# Nanobody mutations at the surface of a DUF4160 protein

The target, a bacterial DUF4160 domain-containing protein: MPTVKNISSPYRFFFYSFDCNEPMHVHVQRERMACKFWLEPIALSKNHGFTSKELNTIREIIYNNRNKIVEAWHEHCGEASRSEN

The starting nanobody: QVQLQESGGGLVQAGGSLKLSCTASGLTFSDYTMGWFRQIARKKREFVASIIVWNDYTNYLDSVKGRFIISRDDAKNTLYLQMNSLKPEDTAVYYCAAGSPDKEGYRPSEYDYWGQGTQVTVSS

Predicted starting complex, target first:
Amino acid sequence: MPTVKNISSPYRFFFYSFDCNEPMHVHVQRERMACKFWLEPIALSKNHGFTSKELNTIREIIYNNRNKIVEAWHEHCGEASRSEN
Amino acid sequence: QVQLQESGGGLVQAGGSLKLSCTASGLTFSDYTMGWFRQIARKKREFVASIIVWNDYTNYLDSVKGRFIISRDDAKNTLYLQMNSLKPEDTAVYYCAAGSPDKEGYRPSEYDYWGQGTQVTVSS
């Protein structure tokens, strides 16, 4: 799984291979907890196990790193859209 | 202590159906990427299906797509594999497995916990 680099732990920010047919989003994991946030606009899509406080923290991290995450999305999904080669 | 246990295997005629179940102690399946694999003796385990923490995100081996359905019942902490239109080539020991939620579940190396397996035999 491509992980978005240089964002502070304890959270992992990543994409699945099948994500590219959806609007831009990012998956976030800590231990067994996971969530999905849309990037345009930044909004919670799905949550598994995170508290509201943690989701607010994650939202702030995404907001502060949005350009980096969007760039990583395009790198991930640009490679996927080249699969015809 | 983590234990996974498959059930529902057996002998079935080609064209028939079986539903496999996997239950656990020590794990909450909704926290994990879950998968089904199959194996014929002395061969490597072959990916069959996986489901990530989002129940609407599933992956399948091409040869079973449209015939097999992976699902998870969070309330019962049970993983299922509905196997329809069975063929002799589906004969194998079927294993359930659990791995980190950030894995798509295609490879055995992505899984930390495995069941003991249940035999499925499809006769012509």

The site comprises the target's strand residues Arg12, Phe14, His27, Gln29, Ala34, Cys35, Lys36, Lys46 and His48, and its loop residues Met1, Tyr16, Ser17, Phe18 and Arg32. The nanobody meets it with all three binding loops, CDR1, CDR2 and CDR3. We number each chain sequentially, without an antibody numbering scheme, and every mutation is in the nanobody. All structures and binding outcomes here are computed, and nothing has been measured.

1. We begin in CDR3 with p.Glu104Lys, and predicted binding is sharply reduced. Glu104 lies against the target's Met1, Tyr16, Ser17 and Phe18, hydrogen bonding to Ser17, including its backbone. The mutant has no reliable docked structure. Lysine's amine cannot accept hydrogen bonds as a carboxylate does, a plausible cause.

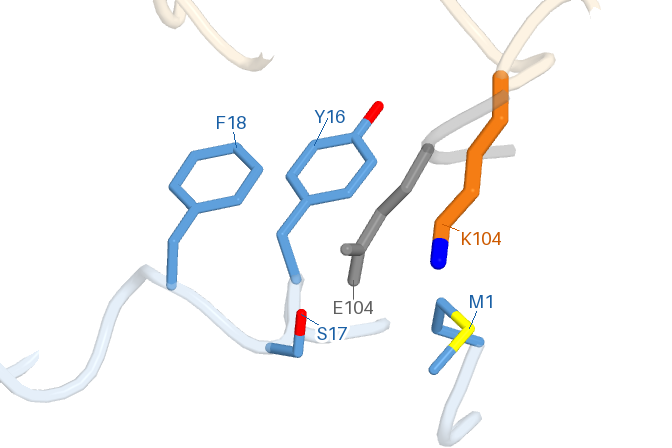
The p.Glu104Lys mutation beside Met1, Tyr16, Ser17 and Phe18, with the old side chain gray, the new one orange and target residues blue. Each close-up shows one of several predicted models, with close polar atoms joined by dashes; the text follows the consensus of the predictions, so the two can differ.

2. In CDR1, p.Ser30Tyr also leaves predicted binding greatly reduced. Ser30 hydrogen bonds through its backbone to the target's His48, and with tyrosine the nanobody cannot be placed confidently. The ring may be hard to accommodate.

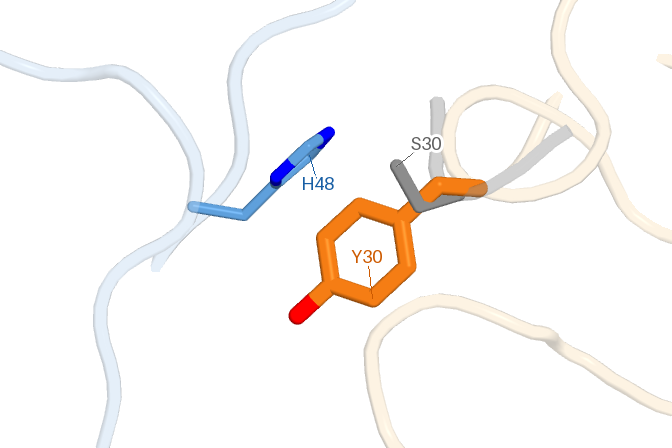
The p.Ser30Tyr mutation near the target's His48.

3. With p.Pro101Leu/p.Asp102Met in CDR3, predicted binding is greatly improved. Leu101 keeps the backbone hydrogen bond to the target's Tyr16 but rests on Ala34 instead of Gln29. Met102 still contacts the target's Arg12, Phe14 and Gln29, without aspartate's salt bridge to Arg12.

Elsewhere, the nanobody's Trp54 gains a hydrogen bond to the target's Tyr16 and contact with His27, while leaving Asn47. The nanobody's Tyr32 and Tyr57 lose hydrogen bonds to the target's Arg32 and Glu22, respectively. Better nonpolar packing may outweigh these losses, though we cannot separate the mutations. This becomes the best design so far.

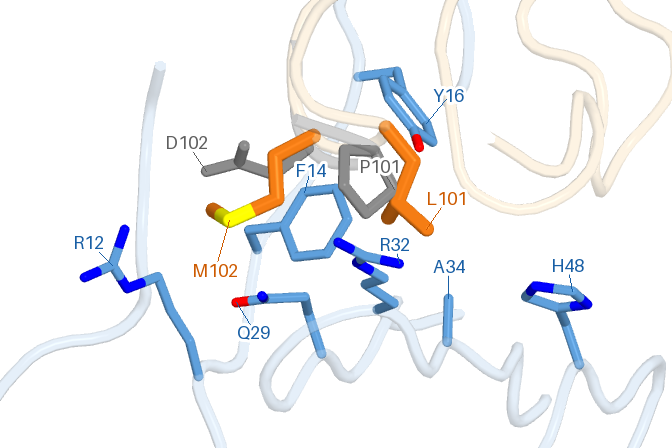
The p.Pro101Leu/p.Asp102Met mutations among the target's Arg12, Phe14, Tyr16, Gln29 and Ala34.

4. Next comes p.Leu101Pro/p.Met102Asp/p.Glu104Ser, for which predicted binding is strongly reduced. No dependable complex emerges. This mutant undoes the previous gain and puts a much shorter side chain by the target's Ser17, and both may contribute.

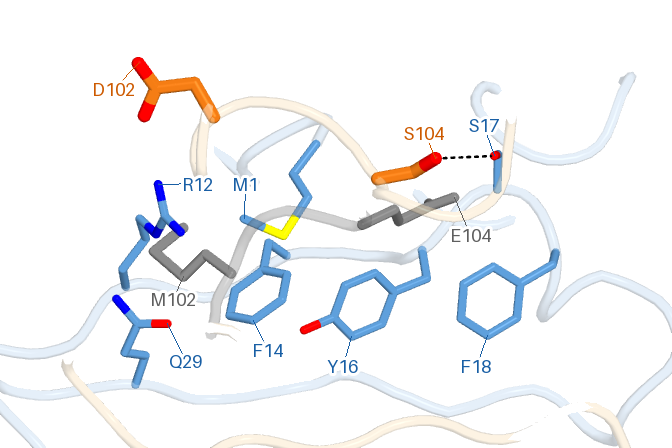
The p.Met102Asp and p.Glu104Ser mutations with the target's Arg12, Phe14, Ser17, Phe18 and Gln29.

5. On its own, p.Glu104Val gives much reduced predicted binding. Valine touches the target's Phe18 but loses Tyr16 and the hydrogen bonds to Ser17. The nanobody's Met102 and Lys103 pick up the target's Met1, evidently without compensating. Nonpolar contact seems a poor substitute for glutamate's polar grip.

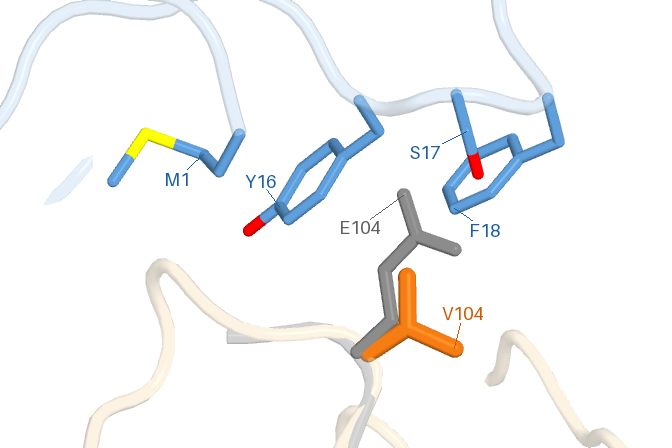
The p.Glu104Val mutation beside the target's Met1, Tyr16, Ser17 and Phe18.

6. Back in CDR1, we try p.Asp31Glu, and predicted binding is reduced by a wide margin. Both acids lie against the target's Arg32, but the longer glutamate trades a hydrogen bond to His48 for a salt bridge with that arginine. Reach apparently matters even when charge is conserved.

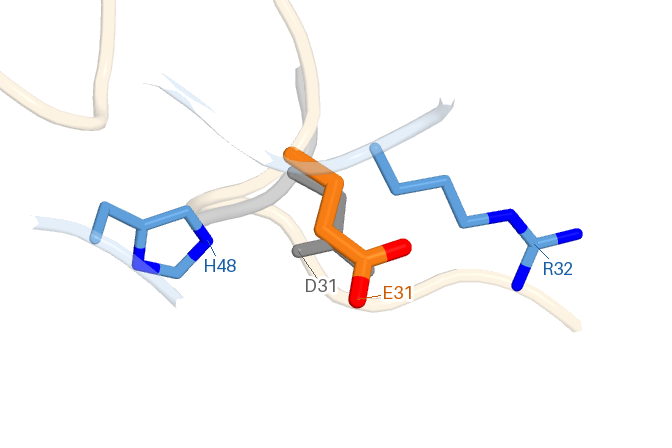
The p.Asp31Glu mutation with the target's Arg32 and His48.

7. For p.Lys103Val in CDR3, predicted binding is reduced. Either side chain only grazes the target's Met1 and Tyr16, so the contacts do not explain the loss.

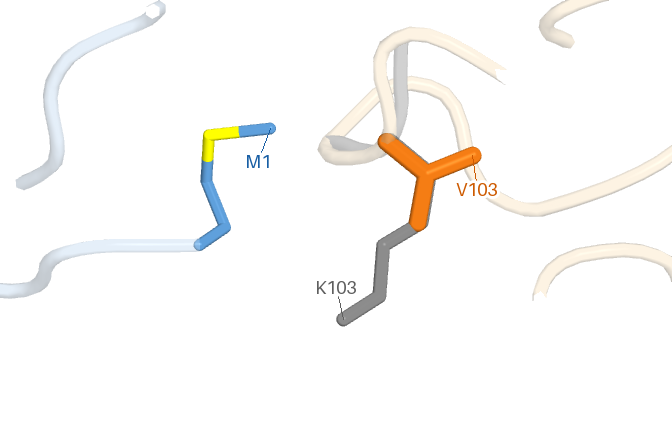
The p.Lys103Val mutation near the target's Met1.

8. Moving to CDR2 with p.Asn55Ile, we find predicted binding improved. Asparagine merely brushes the target's Tyr16, Phe18, His27 and Lys46, whereas isoleucine settles against Tyr16, Phe18 and Lys46. A branched hydrocarbon probably suits these aromatic rings better than a polar amide does. Ile55 joins Leu101 and Met102 in the best design so far.

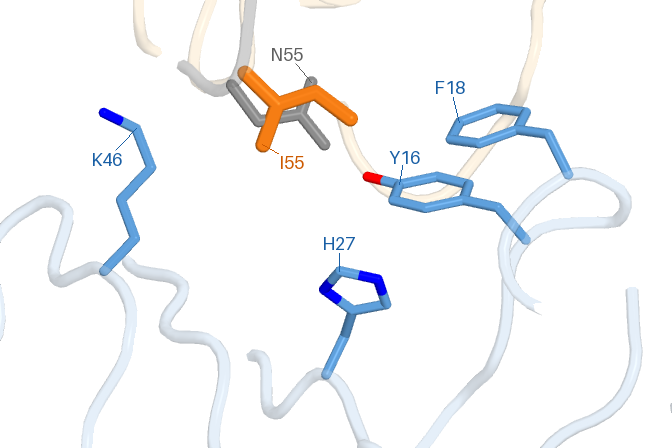
The p.Asn55Ile mutation among the target's Tyr16, Phe18, His27 and Lys46.

9. The combination p.Ser30Tyr/p.Asp31Gly/p.Ile52Gln leaves predicted binding severely reduced, with no trustworthy arrangement of the chains. Glycine removes a side chain that now bonds to the target's Arg32 as well as His48. In CDR2, glutamine puts a polar group where Ile52 meets the target's Tyr16 and Phe18. Tyr30 has already been costly alone, so we cannot judge the other two.

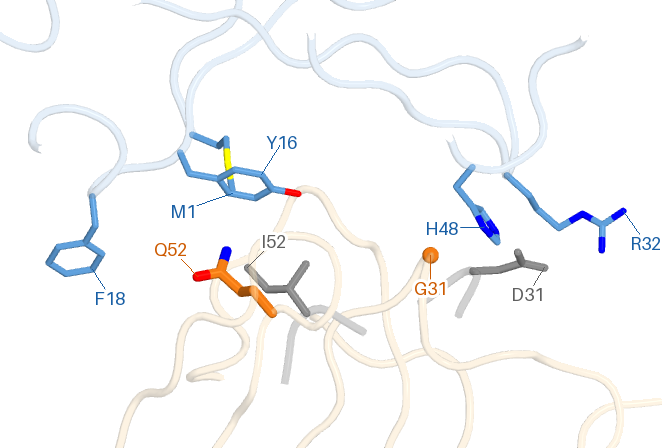
The p.Asp31Gly and p.Ile52Gln mutations with the target's Tyr16, Phe18, Arg32 and His48.

10. With p.Ser30Pro/p.Glu104Pro, predicted binding is heavily reduced. Pro30 preserves the backbone hydrogen bond to the target's His48. Pro104 only skims the target's Ser17 and Phe18, and glutamate's hydrogen bonds disappear. That loss is the likelier cause, although either proline could strain its loop.

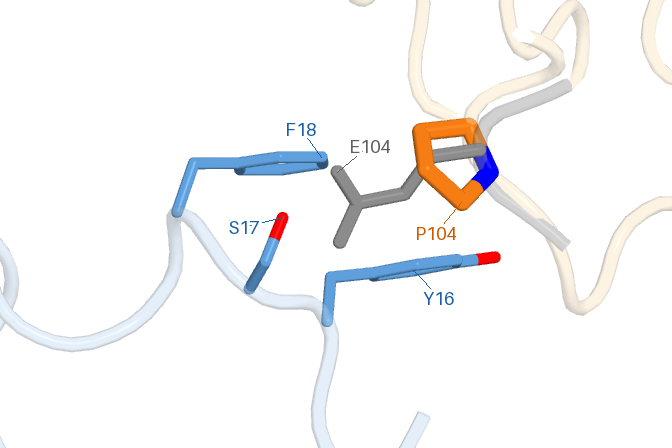
The p.Glu104Pro mutation beside the target's Tyr16, Ser17 and Phe18.

11. For p.Tyr57Trp/p.Glu104Thr, predicted binding is again far reduced, and the docking is uncertain. Tryptophan enlarges a CDR2 residue that lies on the target's Phe18, while threonine may be too short to reproduce glutamate's bonds to Ser17. Their effects cannot be separated.

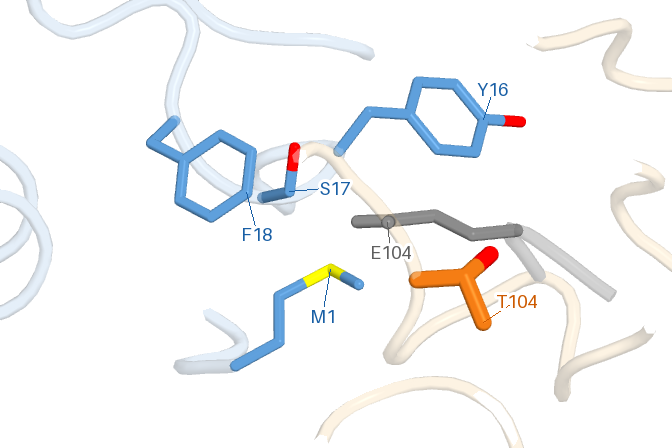
The p.Glu104Thr mutation with the target's Met1, Tyr16, Ser17 and Phe18.

12. Pairing p.Tyr57Met/p.Leu101Phe results in reduced predicted binding. Met57 maintains contact with the target's Phe18. Phe101 keeps leucine's contacts with the target's Tyr16 and Ala34 and adds Gln29 and Arg32. Touching more of the target does not ensure a better fit, and the contacts leave this loss unexplained.

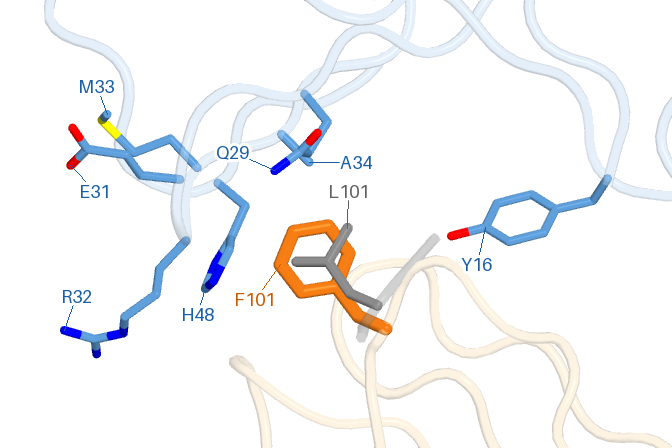
The p.Leu101Phe mutation among the target's Tyr16, Gln29, Arg32 and Ala34.

13. When we make p.Ile52Leu/p.Leu101Asp, predicted binding is markedly reduced. Leu52 still meets the target's Tyr16 and Phe18, but Asp101 loses Ala34 and the backbone bond to Tyr16. The nanobody's Met102 takes over that bond and leaves the target's Arg12 and Phe14. In CDR2, Trp54 trades the target's Lys46 for packing against Tyr16, and Asn59 reaches Phe18. A charge in leucine's place may displace CDR3, though Leu52 could contribute.

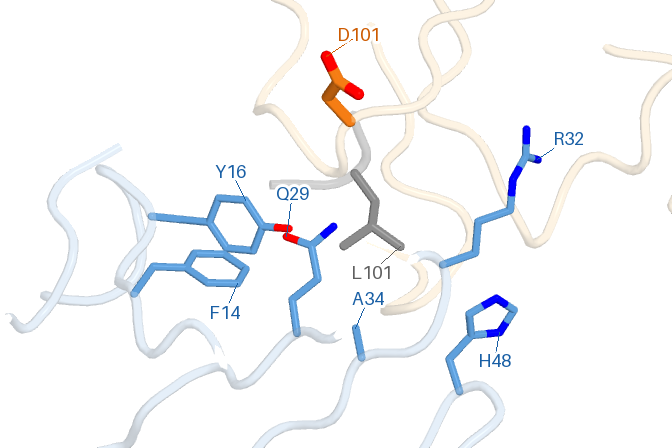
The p.Leu101Asp mutation with the target's Phe14, Tyr16, Gln29, Arg32 and Ala34.

14. Under p.Tyr32Lys/p.Leu101Tyr/p.Glu104Met, predicted binding is drastically reduced, and no convincing complex forms. In CDR1, lysine brings positive charge near the target's Arg32, which Tyr32 touches only lightly. Tyr101 adds bulk by the target's Ala34, and Met104 lacks a carboxylate for Ser17. Any of these could matter.

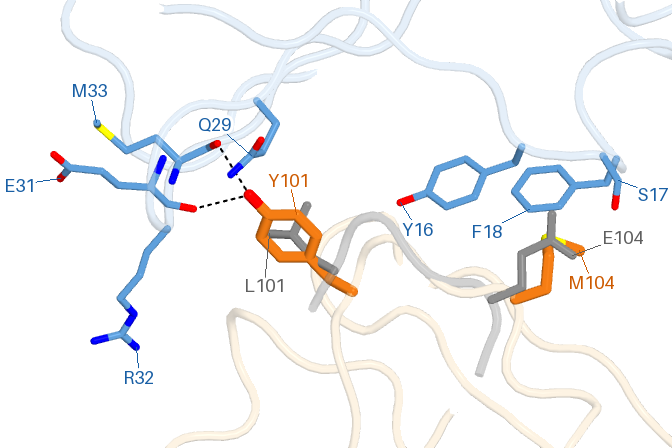
The p.Leu101Tyr and p.Glu104Met mutations with the target's Tyr16, Ser17, Phe18, Gln29 and Arg32.

15. With p.Tyr57His/p.Ser100Gly/p.Met102Asp, predicted binding is improved. His57 stays on the target's Phe18, and CDR3 position 100 has no lasting contact before or after. Asp102 gives up the target's Met1, keeps Phe14 and Gln29, and restores the salt bridge to Arg12.

The nanobody's Tyr32 and Leu101 now both press on the target's Arg32, and Leu101 also reaches Gln29. The salt bridge and glycine's flexibility may each help, but none of the mutations is isolated. All three enter the best design so far.

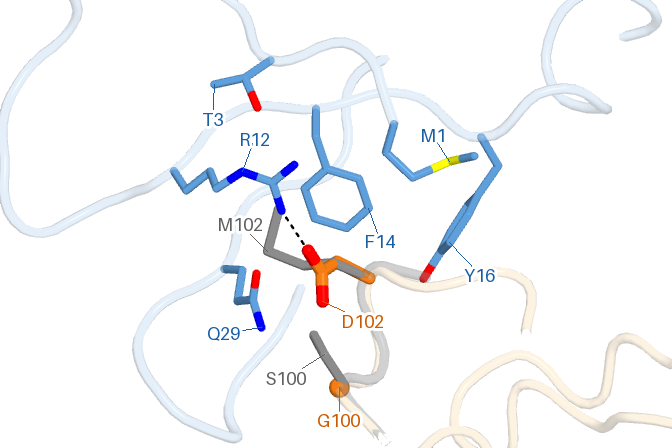
The p.Ser100Gly and p.Met102Asp mutations near the target's Arg12, Phe14, Tyr16 and Gln29.

16. With p.Ser30Glu, predicted binding is essentially unchanged. The backbone bond to the target's His48 persists, while the nanobody's Leu101 loses contact with the target's Arg32. Position 30 thus accepts a larger side chain, suggesting that tyrosine's difficulty involves more than length. We keep serine.

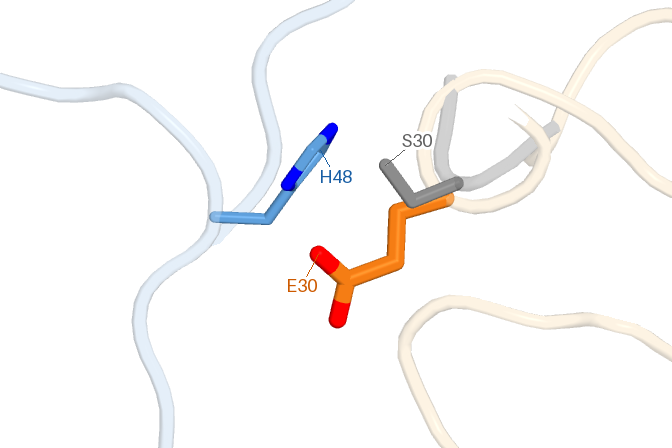
The p.Ser30Glu mutation near the target's His48.

The best design overall is mutant 15, which differs from the start by p.Asn55Ile/p.Tyr57His/p.Ser100Gly/p.Pro101Leu. Its predicted binding is greatly improved over the start, and its interface is modelled with confidence.

Its sequence: QVQLQESGGGLVQAGGSLKLSCTASGLTFSDYTMGWFRQIARKKREFVASIIVWIDHTNYLDSVKGRFIISRDDAKNTLYLQMNSLKPEDTAVYYCAAGGLDKEGYRPSEYDYWGQGTQVTVSS

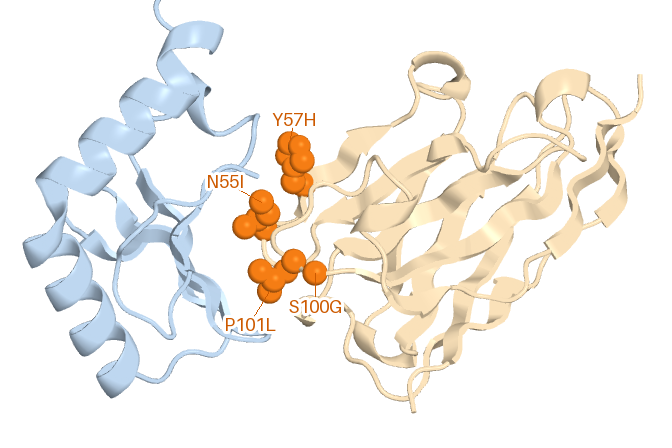
The final complex, with the target pale blue, the nanobody pale orange and side chains that differ from the start as orange spheres.

So what does this target want? The predictions favor nonpolar side chains against its Tyr16 and Phe18, supplied by the nanobody's Ile52 and Ile55, with His57 alongside. They favor leucine at nanobody position 101, resting on the target's Ala34 and bonding through its backbone to Tyr16. The nanobody's Trp54, never mutated, spans the target's His27, Ala34, Cys35, Lys46 and His48.

Around this packing, the predictions favor precisely placed acids on the nanobody: Asp31 for the target's His48 and Arg32, Glu104 for Ser17, and Asp102 for Arg12, although methionine also serves at 102. They argue against replacing Glu104, lengthening Asp31, or putting tyrosine at 30 or valine at 103. Aromatic or acidic residues at 101 also look unfavorable, though we see them only in combination with other mutations.